The binder in this case covers a patch of peptidyl-tRNA hydrolase from Cloeon dipterum where a helix bearing hydrophobic and acidic side chains lies beside an exposed strand, with another helix and short loops at the rim. The binder is a nanobody, whose variable loops are called CDR1, CDR2 and CDR3. Every structure and every effect on binding described here is a prediction from computation, not a measurement.

Target sequence: MALVVRTDLQMKKGKIAAQCCHAAVGCYRQALRDTPELLAKWEMVGEPKIVLKCESELDMFDLHAKAMTLGFNTVLIRDAGHTQVAPGTVTALGVGPGEVESLVKGLKLL

Starting nanobody: QVQLVESGGGLVQAGGSLRLSCAASGFTFSPLYAAWYRQAPGKEREWVAAILADDGGTRYADSVKGRFTISRDNAKNTVYLQMNSLKPEDTAVYYCNVLGAGESREIDQYWGQGTQVTVSA

Residues are numbered sequentially along each chain, without an antibody numbering scheme. Each mutant is made from the current lead, the best design so far, and its substitutions are kept only if it improves on that lead.

## Position 57

The first mutant changes glycine 57 to alanine in CDR2, where the glycine has no lasting contact with the target. Predicted binding is stronger, and this becomes the current lead.

The new methyl group grazes target Leu58. Binder Leu32 gains packing against target Phe61, although binder Asp54 comes near the like charge of target Glu57. Alanine may help by adding a little nonpolar surface and restraining the loop.

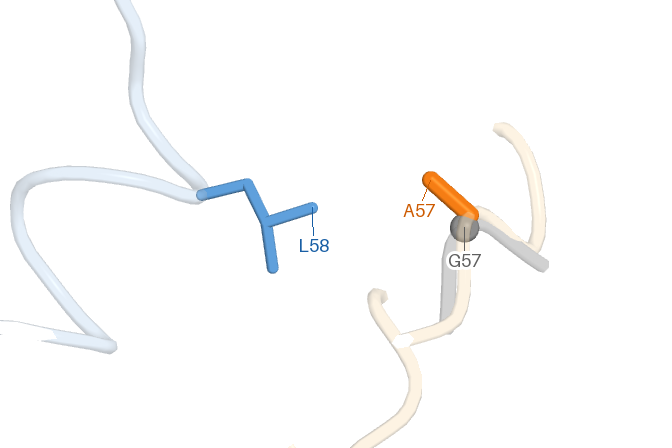
Glycine 57 to alanine beside target Leu58, with the old side chain in gray, the new in orange and the target's residues in blue. Each close-up shows one of several predicted models, with close polar atoms joined by dashes; the text follows the consensus of the predictions, so the two can differ.

## Position 101

In CDR3, alanine 101, which lightly touches target Arg78 and Gly88, is changed to proline. The mutant ranks about level with the current lead and is not kept.

Proline packs against Arg78, but binder Leu32 leaves target Phe61 and binder Glu103 loses a backbone hydrogen bond to Arg78. Gain and losses may cancel.

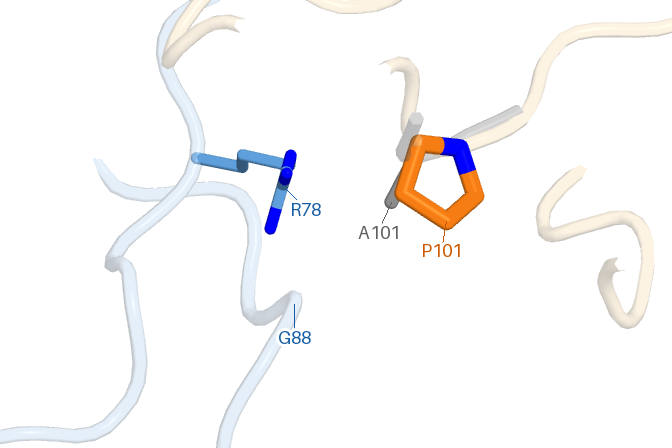
Alanine 101 to proline, with target Arg78 and Gly88.

## Position 102

The substitution is glycine 102 to tyrosine, at a CDR3 residue whose backbone hydrogen-bonds to target Arg78. The calculation strongly disfavors it.

No reliable pose emerges. Glycine permits backbone angles and close approaches that other residues resist, and the loop may need that freedom here.

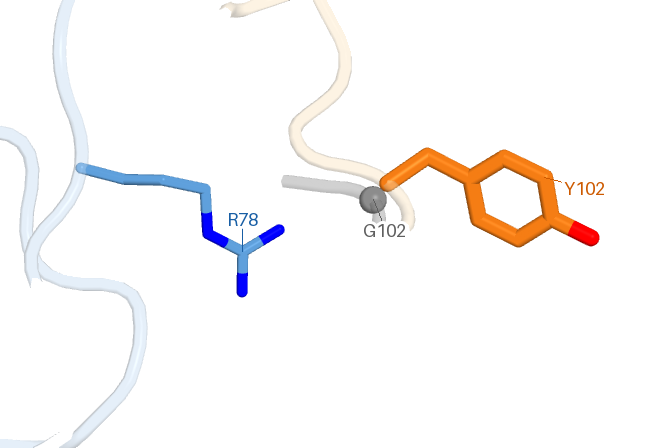
Glycine 102 to tyrosine, with target Arg78.

## Positions 59 and 105

This mutant combines arginine 59 to threonine with arginine 105 to lysine. In CDR2, Arg59 lies against target Leu58 and Asp62 and forms salt bridges with target Asp59 and Asp62. In CDR3, Arg105 packs against and hydrogen-bonds to target His22, while its backbone pairs with that of target Arg78. Predicted affinity decreases sharply.

The complex cannot be modelled with confidence. Threonine cannot make the salt bridges, and lysine retains the charge but lacks arginine's flat guanidinium group. Either could be responsible.

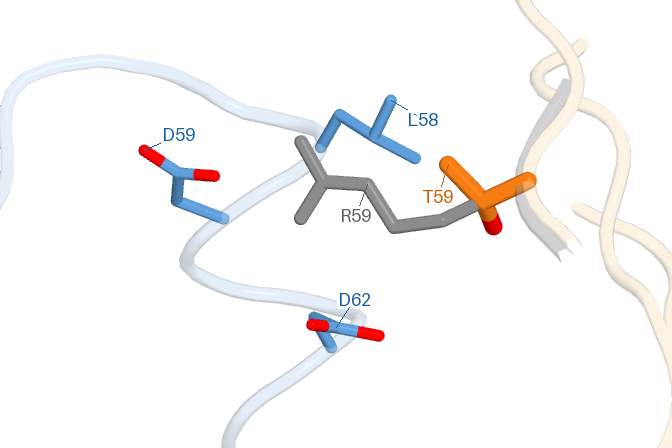
Arginine 59 to threonine, laid onto the earlier design's pose, with target Leu58, Asp59 and Asp62.

## Positions 104 and 107

Two CDR3 substitutions come together, serine 104 to lysine and isoleucine 107 to valine. Ser104 has a backbone hydrogen bond to target Arg78. Ile107 pairs its backbone with target Leu76 and packs against target Leu76, Arg78 and Val90. The mutant scores far below the current lead.

Its placement is uncertain. Lysine brings positive charge near Arg78 and valine offers less hydrophobic surface, but their effects cannot be separated.

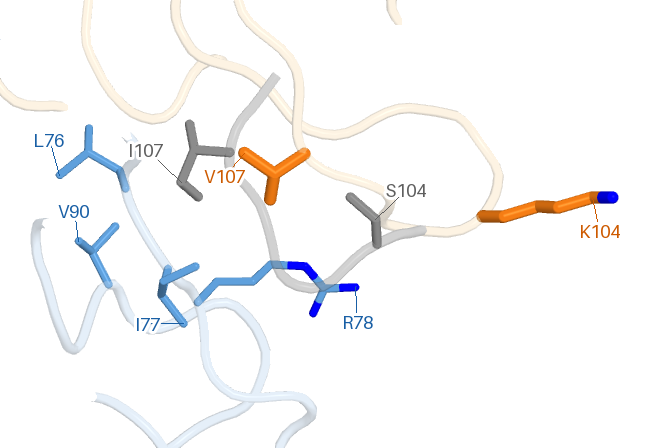
Isoleucine 107 to valine and serine 104 to lysine, laid onto the earlier design's pose, with target Leu76, Ile77, Arg78 and Val90.

## Positions 106 and 109

Glutamate 106 to histidine is paired with glutamine 109 to isoleucine, both in CDR3. The glutamate forms a salt bridge with target Arg29, and the glutamine brushes target His64 and Met68. Predicted binding is much weaker.

There is no dependable pose to inspect. Losing the negative partner of Arg29 is a plausible cause, though the branched isoleucine may also contribute.

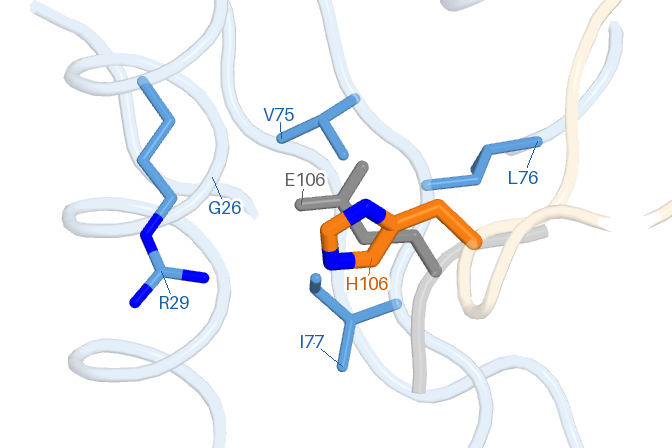
Glutamate 106 to histidine, with target Gly26, Arg29, Val75, Leu76 and Ile77.

## Positions 101 and 104

Here the substitutions are alanine 101 to methionine and serine 104 to leucine. Ala101 skims target Arg78 and Gly88, while the Ser104 backbone bonds to Arg78. The mutant ranks lower.

The nanobody shifts on the target. Met101 only grazes Arg78, Leu104 has no steady contact, and binder Gly102 loses its bond to Arg78. Binder Tyr33 gains contacts with target Leu58 and Asp62, but binder Trp47 and Leu99 lose target Ala65 and His64, respectively. The added bulk may dislodge CDR3 at a cost the new contacts do not repay.

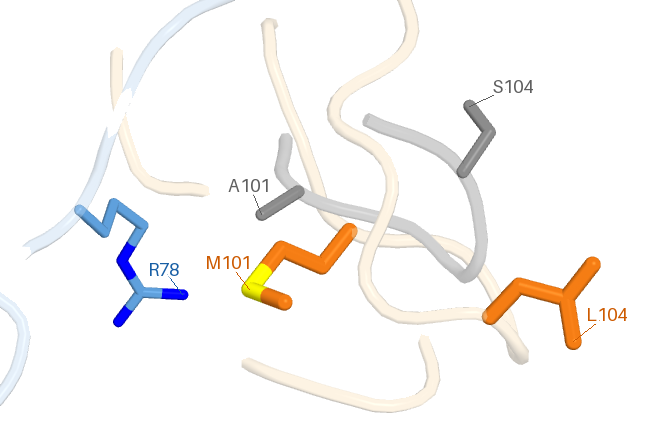
Alanine 101 to methionine and serine 104 to leucine near target Arg78, with the old binder laid onto the new pose.

## Positions 52 and 107

Leucine 52 to phenylalanine accompanies isoleucine 107 to aspartate. Leu52, in CDR2, rests on target Leu58 and Phe61, and Ile107 on target Leu76, Arg78 and Val90. The pair is heavily disfavored by the calculation.

No convincing complex forms in the model. Aspartate would be costly to bury against nonpolar side chains, even near an arginine, and phenylalanine may crowd the helix.

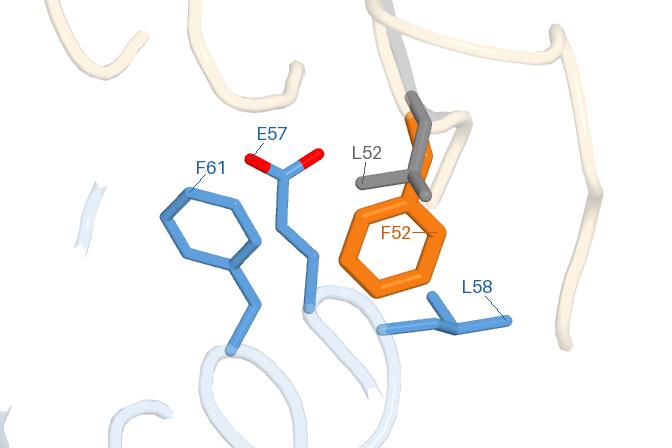
Leucine 52 to phenylalanine, laid onto the earlier design's pose, with target Glu57, Leu58 and Phe61.

## Position 52

The substitution leucine 52 to valine shortens the side chain that meets target Leu58 and Phe61. Predicted affinity is essentially unchanged, so the current lead stands.

Valine still reaches both residues. Binder Ala101 gains packing on target Arg78, while binder Leu32 and Trp47 lose target Phe61 and Ala65, respectively. A somewhat smaller aliphatic group appears sufficient.

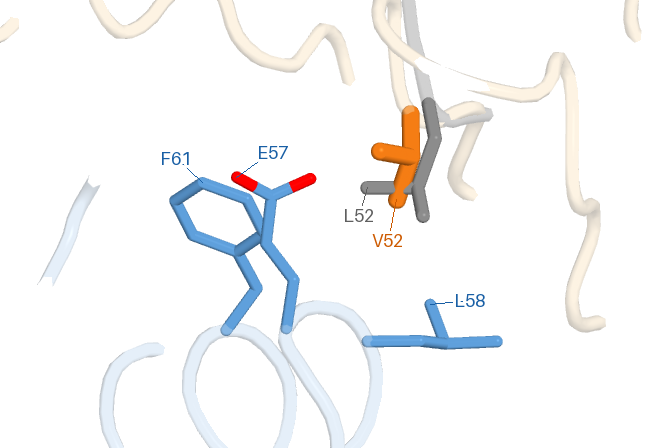
Leucine 52 to valine, with target Glu57, Leu58 and Phe61.

## Positions 52 and 58

Within CDR2, leucine 52 to glycine is combined with threonine 58 to leucine. Leu52 packs against target Leu58 and Phe61, whereas Thr58 just touches target Leu58. The mutant ranks far lower.

The calculation settles on no clear pose. Glycine probably leaves bare the hydrophobic patch that valine still covers, although the substitution at 58 may share the blame.

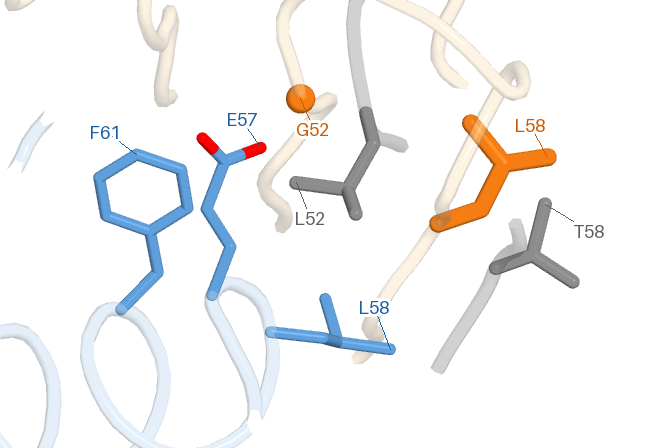
Leucine 52 to glycine and threonine 58 to leucine, with target Glu57, Leu58 and Phe61.

## Position 32

In CDR1, leucine 32 to isoleucine alters the branching of a side chain lying against target Phe61. The mutant scores about the same as the current lead and is set aside.

Isoleucine keeps that contact, and binder Ala101 gains packing on target Arg78. The two isomers seem to serve equally well.

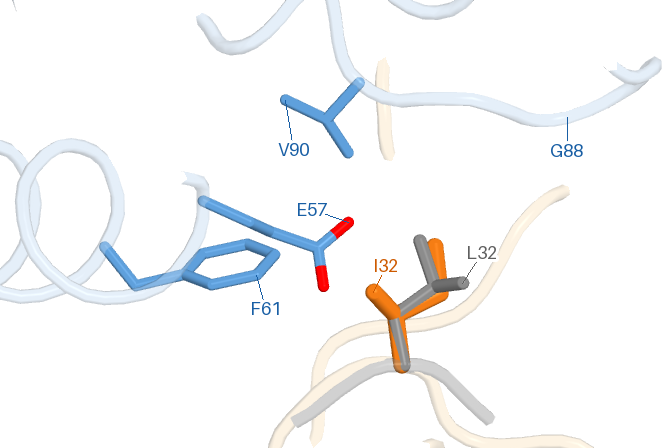
Leucine 32 to isoleucine, with target Glu57, Phe61, Gly88 and Val90.

## Position 102 again

Glycine 102 to glutamate introduces an acid where the binder's backbone bonds to target Arg78. Predicted binding is weaker.

Despite the opposite charges, no trustworthy pose results. Since tyrosine also loses here, the position probably depends on glycine's small size or flexibility.

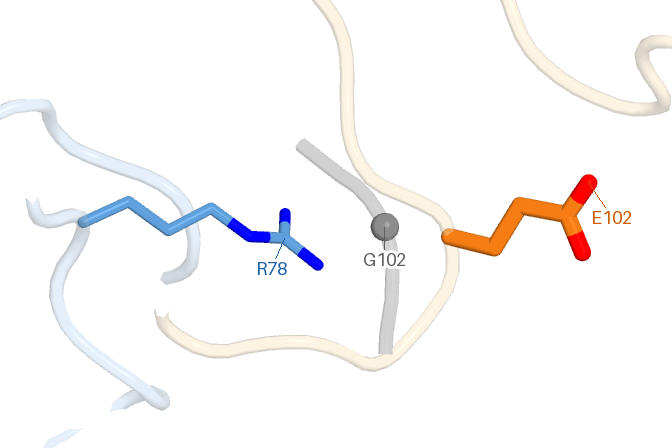
Glycine 102 to glutamate, with target Arg78.

## Positions 104 and 105

The substitutions are serine 104 to aspartate and arginine 105 to glutamate. Both original residues bond to target Arg78 through their backbones, and Arg105 also engages target His22. Predicted affinity falls steeply.

The binding mode is left unresolved. Glutamate cannot reproduce arginine's shape or hydrogen-bond donors, and further acids beside binder Glu103 and Glu106 may unsettle the loop.

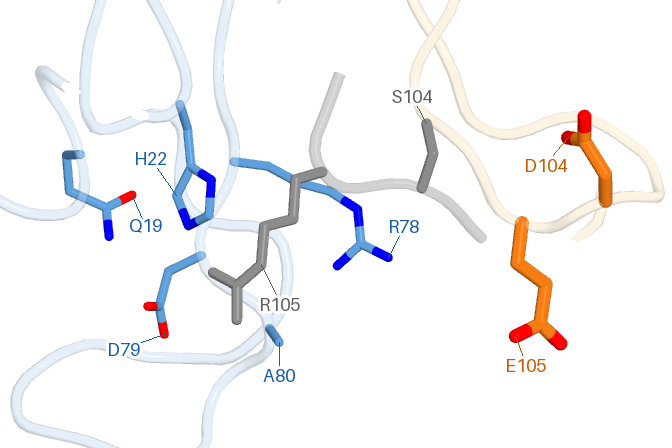
Arginine 105 to glutamate and serine 104 to aspartate, laid onto the earlier design's pose, with target Gln19, His22, Arg78, Asp79 and Ala80.

## Positions 55 and 109

This mutant carries aspartate 55 to asparagine and glutamine 109 to asparagine. Asp55, in CDR2, has no steady contact, and Gln109 brushes target His64 and Met68. It scores above the current lead and replaces it, carrying both substitutions forward.

Asn55 remains out of contact and Asn109 keeps the same light touch. Binder Ala101 gains packing on target Arg78, while binder Leu32 loses target Phe61. These contacts do not explain the gain. Removing negative charge from a loop facing an acidic helix may help, but neither substitution is tested alone.

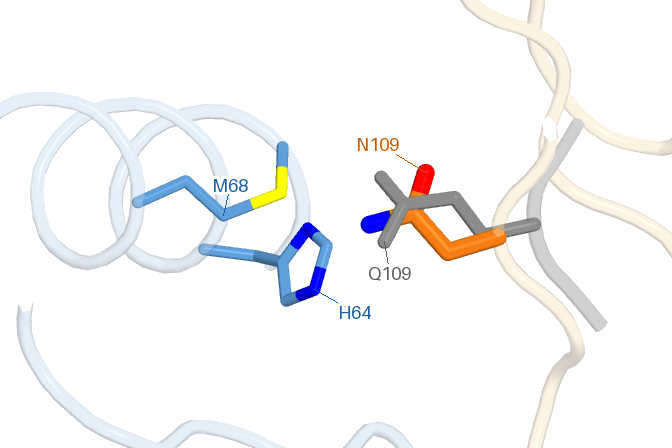
Glutamine 109 to asparagine, with target His64 and Met68.

## Positions 100 and 101

In CDR3, glycine 100 to alanine joins alanine 101 to proline. Gly100 has no lasting contact, while Ala101 now packs against target Arg78. The calculation favors the mutant, which becomes the current lead with both substitutions.

Ala100 makes no steady contact either, Pro101 only grazes Arg78, and binder Leu32 regains target Phe61. Both substitutions restrict the backbone and may hold the loop nearer its bound shape. Proline alone made little difference in an earlier lead, so the gain could come from Ala100 or from the combination.

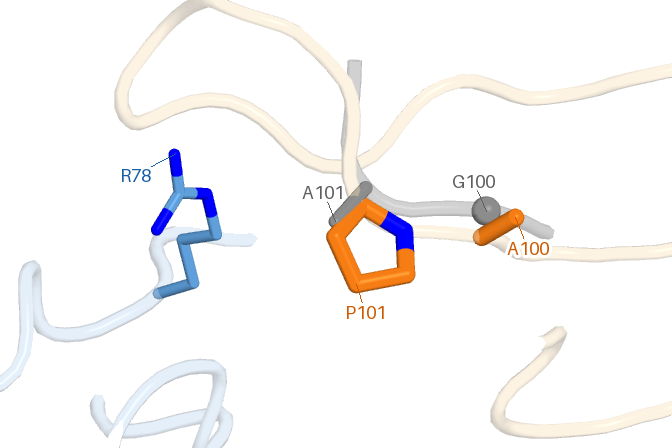
Alanine 101 to proline and glycine 100 to alanine, with target Arg78.

## Positions 97 and 109

Asparagine 97 to aspartate and asparagine 109 to serine alter the two ends of CDR3. Both asparagines lightly touch target Met68, and Asn109 also reaches target His64. Predicted affinity decreases.

Asp97 still grazes Met68, but Ser109 falls out of contact. The cost may come from charge beside the nonpolar methionine, from the shorter reach of serine, or from both.

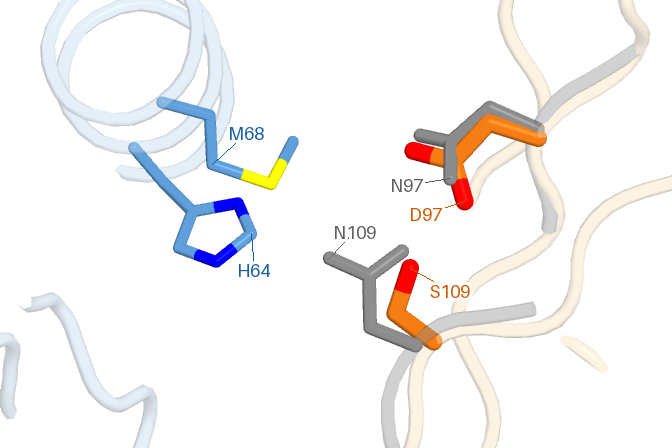
Asparagine 109 to serine and asparagine 97 to aspartate, with target His64 and Met68.

## Positions 32 and 52

The substitutions are leucine 32 to phenylalanine and leucine 52 to isoleucine. Both leucines pack against target Phe61, and Leu52 also against target Leu58. The mutant scores far below the current lead.

Phe32 touches Phe61 and target Val90, Ile52 keeps its partners, and binder Arg105 gains a salt bridge with target Asp79. The contacts therefore do not account for the loss. Strain around Phe61 is possible, but cannot be assigned to either substitution.

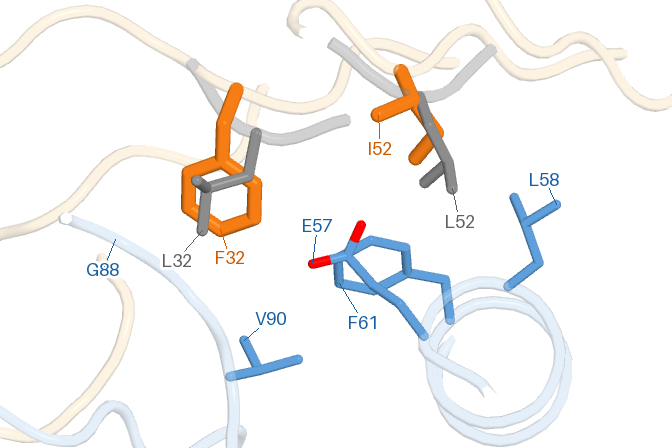
Leucine 32 to phenylalanine and leucine 52 to isoleucine, with target Glu57, Leu58, Phe61, Gly88 and Val90.

## Positions 33 and 109

Tyrosine 33 to tryptophan is combined with asparagine 109 to tryptophan. Tyr33, in CDR1, packs against target Phe61, and Asn109 skims target His64 and Met68. Predicted binding is far weaker.

The nanobody can no longer be placed reliably. One or both indole rings may be too large for the space along the helix.

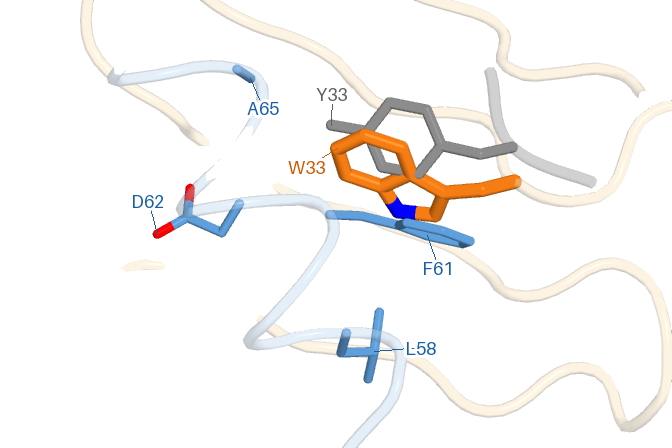
Tyrosine 33 to tryptophan, with target Leu58, Phe61, Asp62 and Ala65.

## What the target asks of a binder

The best design carries Asn55, Ala57, Ala100, Pro101 and Asn109. It ranks far above the starting nanobody, and its predicted interface is of moderate confidence.

Final nanobody: QVQLVESGGGLVQAGGSLRLSCAASGFTFSPLYAAWYRQAPGKEREWVAAILADNGATRYADSVKGRFTISRDNAKNTVYLQMNSLKPEDTAVYYCNVLAPGESREIDNYWGQGTQVTVSA

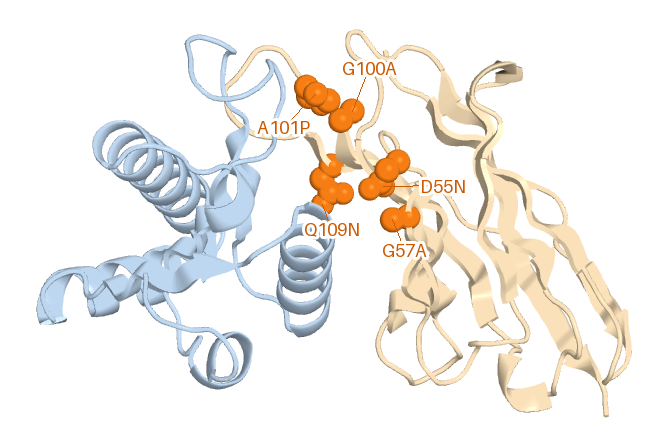
The whole final complex, with the target in pale blue, the binder in pale orange and the side chains that differ from the start as orange spheres.

Along the helix, the predictions favor hydrophobic cover of moderate size. Binder Leu32, Tyr33, Leu52 and Leu99 surround target Phe61, and framework Trp111 rests on target Met68. Isoleucine is tolerated at 32 and valine at 52. Binder Arg59 supplies a long, positive side chain for target Asp59 and Asp62.

Along the strand, they favor preserving the CDR3 backbone bonds to target Leu76 and Arg78. That means glycine at 102, a small serine at 104, arginine at 105 against target His22, glutamate at 106 for target Arg29, and hydrophobic isoleucine at 107. Of these, only Gly102 is tested alone, so the others rest on contacts and paired substitutions.

The predicted gains come from modest changes at the edges of the interface, which plausibly stiffen loops or remove negative charge near the acidic helix. The calculations argue against mutants that add larger aromatic rings around Phe61, put bulk or charge at 102 and 104, strip hydrophobic cover from 52 or 107, or break the salt bridges.